Side-chain changes in a minibinder against a bacterial Fis family transcriptional regulator

The starting design is an 82-residue minibinder that lays a β-sheet across the helices of its target, a bacterial Fis family transcriptional regulator. All structures and binding outcomes here come from computer prediction, not from measurement.

Target: MKSSNPQIGSAFDDYLEAEDLLTEANEIAIKRVIAWQLQQEITSKQMTKTSVAKAMGTSRAAVDRLLDPTNTSVTLNTLGKAASVLGKRIKIELVEG

Starting design: MSLIERARRLFRRIQRRLGPERPLRLIEAWVENGRLFLILEDGDRPHAFYARPDGTLVELSARDDDDDDDVIRVVIETIPLD

The binder's first four strands face the helical stretch from target E24 to E41. Its fifth strand pairs through the backbone with the target strand running from R89 to V95, and the acidic loop just before it lies beside target K88 and R89. Each variant below mutates the binder and is compared with the parent, the best design up to that point.

E28L/A48S changes two strand residues. Binder E28 forms a salt bridge with target R32, while A48 only grazes target A29 and V33. The modelled interface deteriorates sharply, and the variant finds no reliable placement. Leucine cannot pair with arginine's charge, and serine puts a hydroxyl beside nonpolar side chains. Either could contribute, and this variant does not separate them.

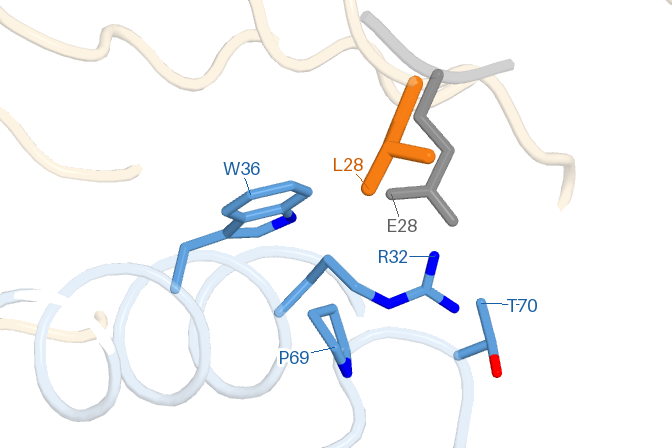
E28L, laid onto the parent's pose near target R32, W36, P69 and T70, with the old side chain gray, the new one orange and target residues blue. Only one of the repeated predictions is pictured each time, with dashes for its possible hydrogen bonds; the description keeps to bonds found in a majority of the models.

N33R/V71K adds positive charge at two sites. In the parent, binder loop residue N33 packs against and hydrogen-bonds to target E24, and V71 on the fifth strand rests against target K91. This is a far poorer predicted binder, with no dependable pose to inspect. A lysine beside target K91 could be repelled, or arginine could be too bulky for the loop, but the cause is unresolved.

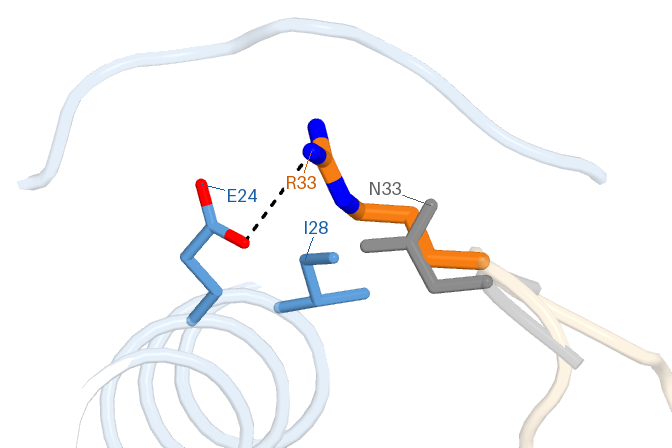
N33R with target E24 and I28.

V74T alters a fifth-strand valine that packs against target I34 and makes backbone hydrogen bonds with target K91 and E93. The modelled interface deteriorates. Threonine keeps the backbone bonds but loses the I34 contact, and binder E32, R35 and F37 also give up some packing. The two side chains are nearly the same shape, so the likely cost is a hydroxyl replacing a methyl in hydrophobic surroundings.

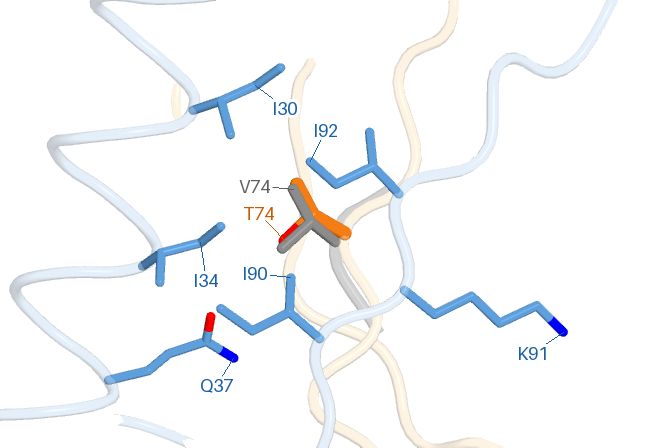
V74T among target I30, I34, Q37, I90, K91 and I92.

D70N/E77R removes an acid from each end of the fifth strand. Binder D70 shares a backbone hydrogen bond with target R89, and E77 only brushes target V95. The result is a better predicted binder and becomes the parent. N70 keeps the backbone bond, and R77 lies lightly against target V95 and G97. Elsewhere, binder A62 gains packing with target V33, V74 with target I92, and D64 forms a salt bridge with target K88. Less negative charge may help the strand settle, though neither mutation can be credited alone.

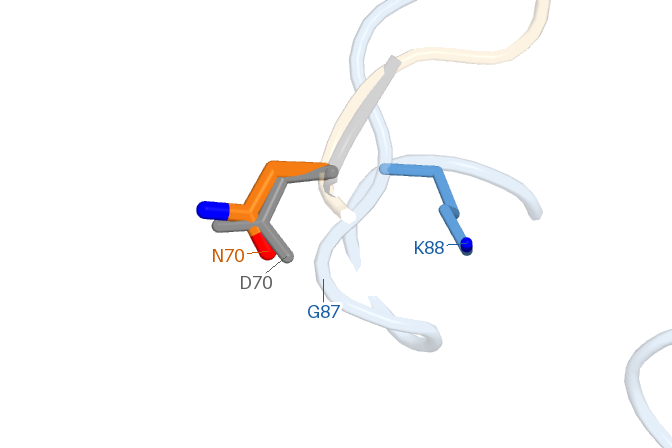
D70N beside target G87 and K88.

In R73E/R77E, two fifth-strand arginines become glutamate, returning position 77 to its starting residue. Binder R73 forms a salt bridge with target E93, and R77 makes only glancing contact with target V95 and G97. Predicted binding is poorer. E73 packs against target K91 but sits near the like charge of E93, while E77 packs against target V95. Turning attraction into repulsion is a plausible cause, although undoing E77R may also count.

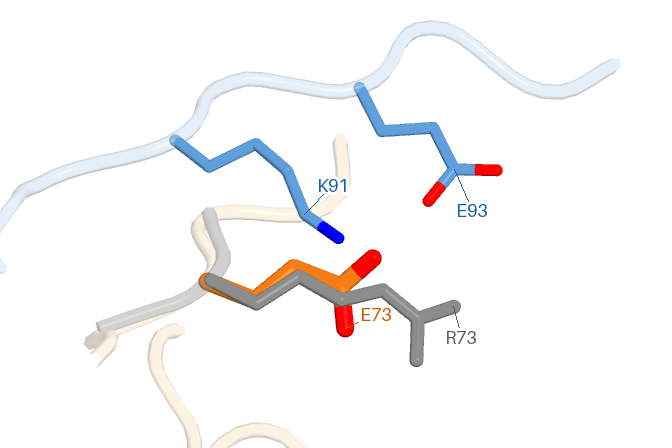
R73E with target K91 and E93.

E32V/V74S makes one site more hydrophobic and another more polar. Binder E32, on the first strand, lies against target I28 and T72, and V74 now contacts target I34 and I92. The modelled interface deteriorates so much that no trustworthy pose remains. Serine probably suits the nonpolar site at 74 poorly, as threonine does, but the effect of E32V is mixed in.

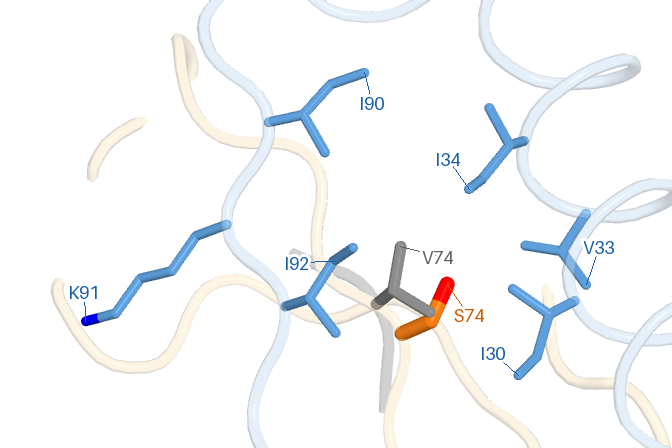
V74S among target I30, V33, I34, I90, K91 and I92.

E32R on its own reverses the charge of the glutamate that touches target I28 and T72. It is a much poorer predicted binder. Arginine still reaches I28 but not T72, and across the interface binder I76 loses contact with target N26. Glutamate has no salt bridge here, so its value may lie in how its length and polar tip fit beside T72.

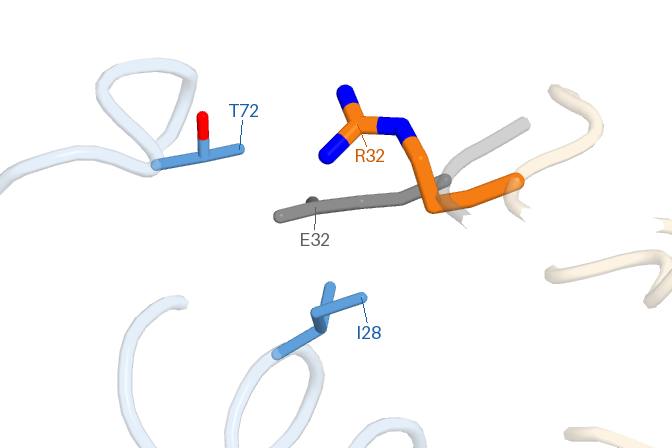
E32R with target I28 and T72.

E32I/R63N puts a branched hydrophobic residue in place of that same glutamate and shortens binder R63, a fourth-strand residue that just brushes target Q37. Again the modelled interface deteriorates greatly. I32 contacts target I28 but not T72, and N63 has no lasting contact. Binder A62 parts from target V33, and D64 loses both its salt bridge with target K88 and its unfavorable proximity to target E41. The missing T72 contact echoes E32R, though R63N may share responsibility.

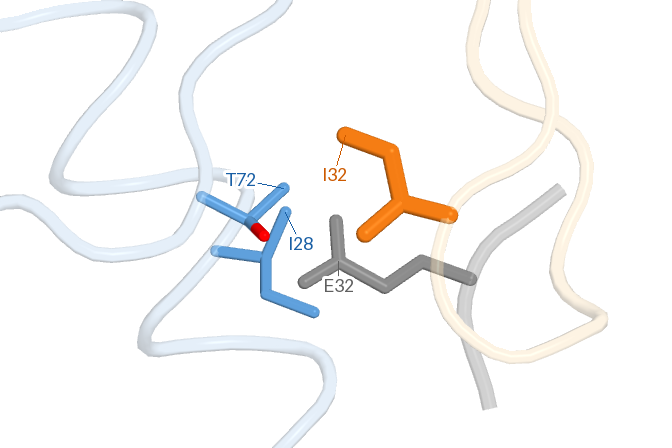
E32I with target I28 and T72.

W30R replaces the first-strand tryptophan that lies against target R32. Predicted binding falls a long way. The new arginine only skims target I28, T70 and T72, and binder I76 loses its contact with target N26. An aromatic ring offers a broad, electron-rich surface that suits an arginine neighbor, whereas a second arginine probably repels it.

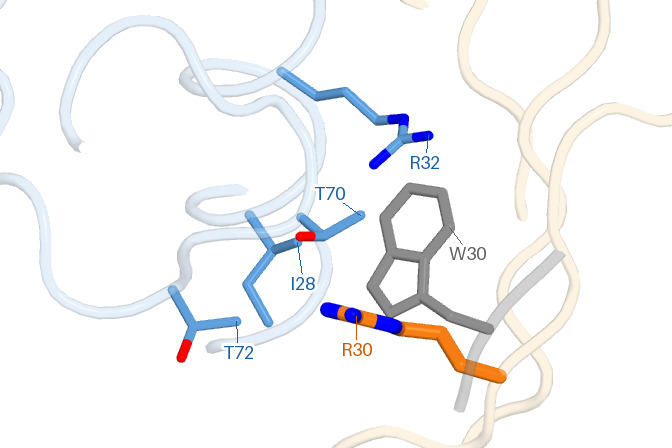
W30R with target I28, R32, T70 and T72.

E32L tries leucine, with no accompanying mutation, where glutamate meets target I28 and T72. The variant is a far poorer predicted binder. Leucine keeps only the I28 contact. Binder N33 gains packing with target L21, but R35, F37 and I76 lose contacts with target A25, A29 and N26, respectively. Every replacement at 32 with a usable pose loses T72, which suggests that glutamate helps seat the sheet in a way that packing against I28 alone cannot.

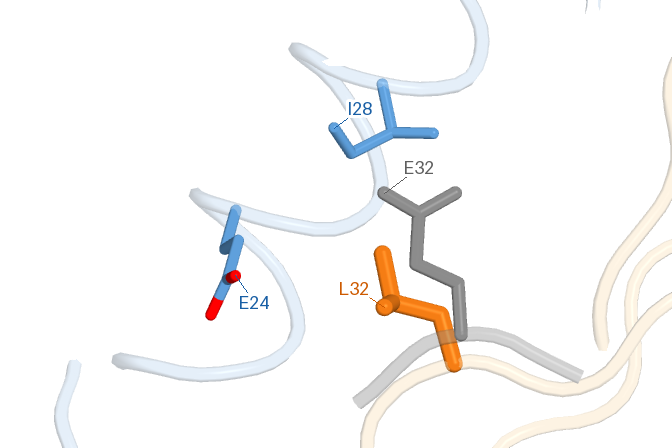
E32L near target E24 and I28, with the parent laid onto the variant's pose.

E28R reverses the charge of the binder's salt-bridge partner for target R32. The modelled interface deteriorates severely. R28 makes only faint contact with target P69 and T70, while binder I39 comes away from target R32 and V71 from target K91. With this mutation isolated, loss of the acid opposite R32 is the likely explanation, and it would fit E28L/A48S too.

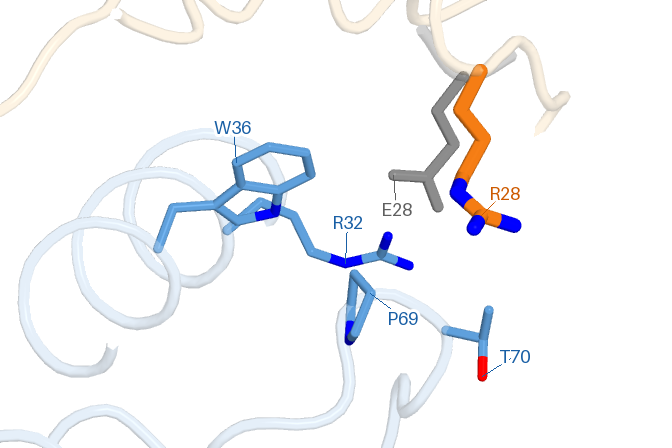
E28R with target R32, W36, P69 and T70.

D69P places proline in the acidic loop, where binder D69 hydrogen-bonds through its backbone to target K88. The modelled interface improves, and this variant takes over as parent. Proline retains that bond, and binder R45 now packs against target W36 and hydrogen-bonds to target Q37. Proline restricts the backbone and may hold the loop in a useful shape. Removing another acid could also help, but the local contacts do not explain the gain at R45.

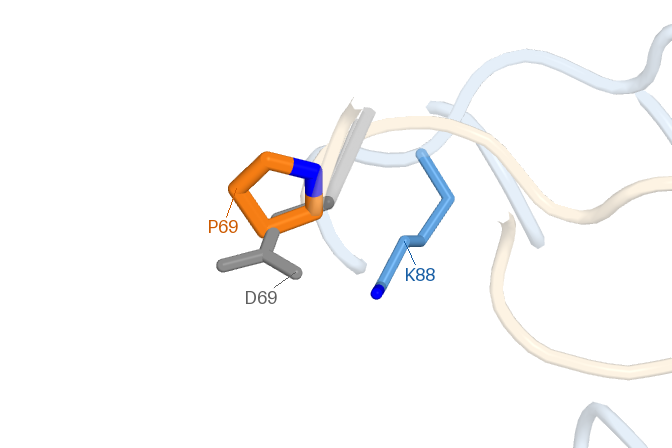
D69P beside target K88.

P46A removes the ring of a third-strand proline that rests against target W36. This makes a poorer predicted binder. Alanine still touches W36, but the neighboring binder R45 loses its contacts with target W36 and Q37, and V71 loses target K91. Proline's rigidity may position this part of the strand, beyond supplying a contact of its own.

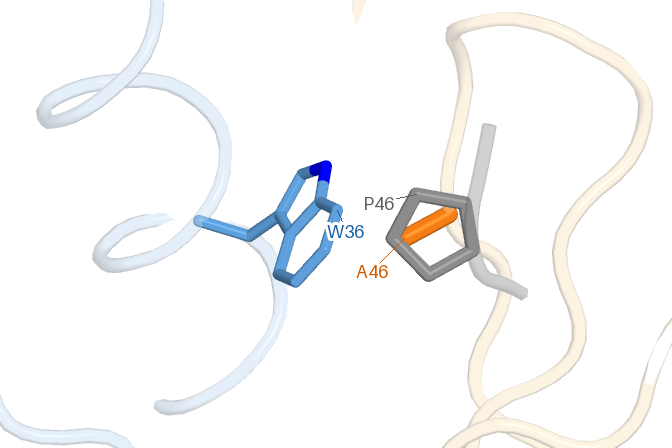
P46A with target W36.

A48M/R73K enlarges binder A48, which in this parent packs against target A29, and swaps lysine for the arginine paired with target E93. The modelled interface deteriorates. Methionine reaches target A29, R32 and V33, K73 keeps the salt bridge, and R77 gains packing with target V95. However, binder E32 loses target T72, R45 its hydrogen bond to target Q37, and L60 target N26. The larger side chain may prop the sheet away from the helix, although lysine's share is unknown.

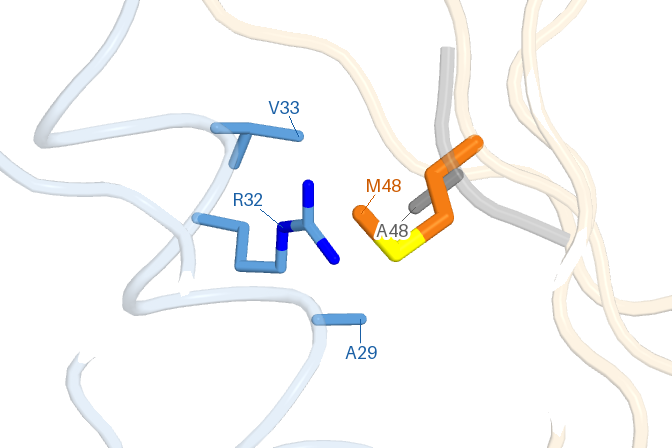
A48M with target A29, R32 and V33.

I39L/E41R changes the second strand, where binder I39 now scarcely reaches target R32 and binder E41 has no persistent target contact. The pair gives a poorer predicted binder. L39 and binder I27 pack against target W36, and R41 grazes it. Meanwhile binder R45 loses target W36 and Q37, and A62 loses target V33. The new contacts around W36 seem to displace existing ones, but neither mutation is isolated.

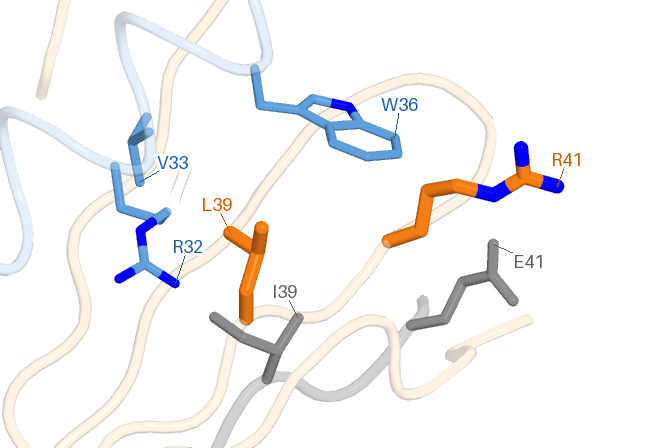
I39L and E41R with target R32, V33 and W36.

V74D introduces an acid where the binder's valine packs against target I34 and I92 within the strand pairing. Predicted binding is far poorer, and no credible pose emerges. Burying a charge among hydrophobic side chains is costly, and aspartate is also a poor strand former. All three polar replacements are consistent with a need for a nonpolar residue here.

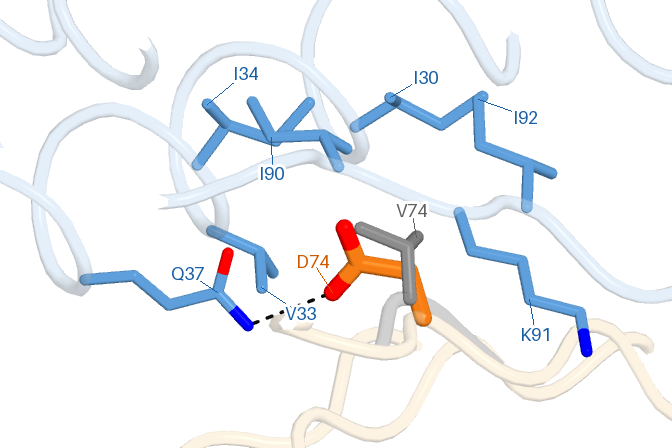
V74D among target I30, V33, I34, Q37, I90, K91 and I92.

N33A trims the loop asparagine that hydrogen-bonds to target E24. The modelled interface is about as good as before, and the parent is kept. Alanine loses the bond and only brushes target E24 and I28. That bond appears dispensable, perhaps because water can replace it, so its loss alone is unlikely to explain N33R/V71K.

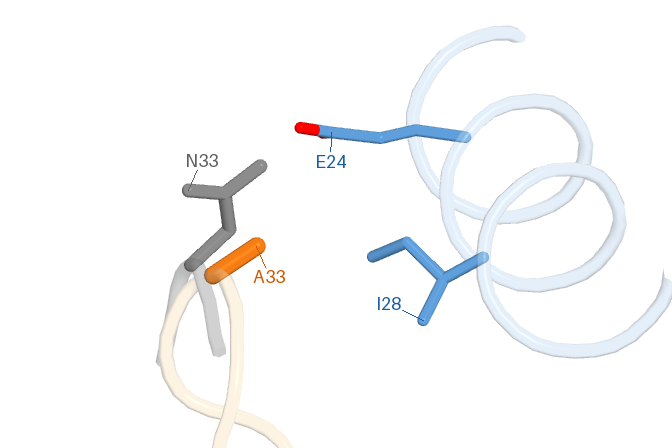
N33A with target E24 and I28.

D64I replaces a fourth-strand aspartate that hydrogen-bonds to target Q37 and forms a salt bridge with target K88, but also lies near the like charge of target E41. It is a better predicted binder and becomes the parent. Isoleucine packs against all three residues, while binder A62 loses contact with target Q37. Relief of the repulsion, together with packing along the carbon portions of these side chains, probably outweighs the lost polar bonds.

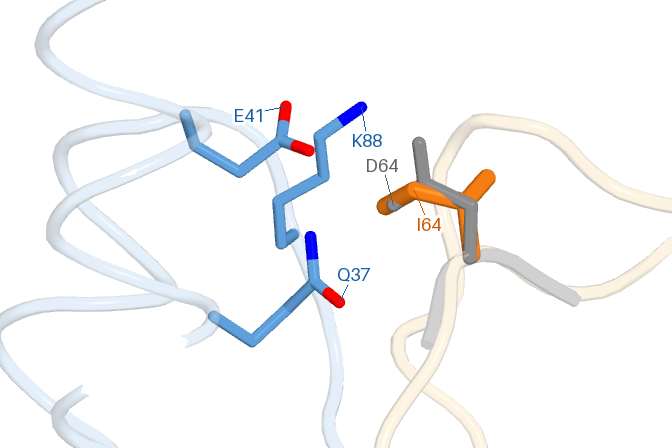
D64I with target Q37, E41 and K88.

The best design overall is therefore D64I/D69P/D70N/E77R. It is a far better predicted binder than the starting design, and its interface is modelled with confidence.

Final design: MSLIERARRLFRRIQRRLGPERPLRLIEAWVENGRLFLILEDGDRPHAFYARPDGTLVELSARIDDDDPNVIRVVIRTIPLD

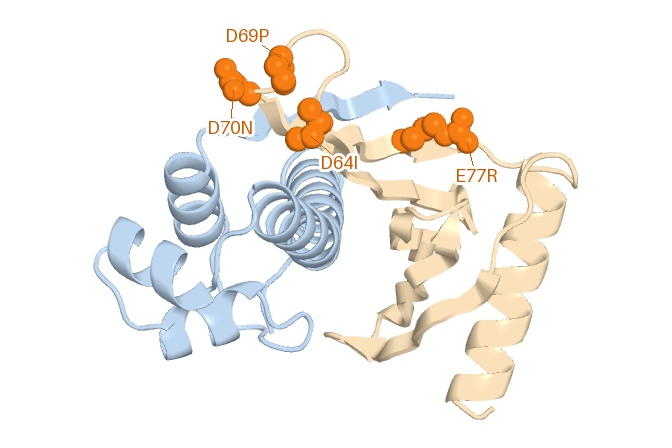
The whole final complex, with the target pale blue, the binder pale orange and side chains that differ from the start as orange spheres.

The predictions favor a binder that pairs its fifth strand with target R89 to V95 and covers the adjacent hydrophobic surface. Binder V74 belongs against target I34 and I92, where even threonine is unfavorable, and I72 and I76 pack on either side. A positive residue at 73 complements target E93, although that position is only tested alongside other mutations.

On the helical face, the models favor acidic E28 and aromatic W30 around target R32, glutamate at 32 against target I28 and T72, and proline at 46 against target W36. Binder F37, Y50 and L60 add packing but are untested. Alanine at 48 looks safest, on evidence from paired mutations, while 33 tolerates alanine. Near target K88, the preference is for hydrophobic I64 and a less acidic loop with P69, with N70 and R77 supported only as a pair.

The predictions argue against arginine at binder 28, 30 or 32, hydrophobic replacements for E32, polar residues at 74, and probably acids facing target E41 or E93. Added contacts are a poor guide when they cost contacts elsewhere on the sheet.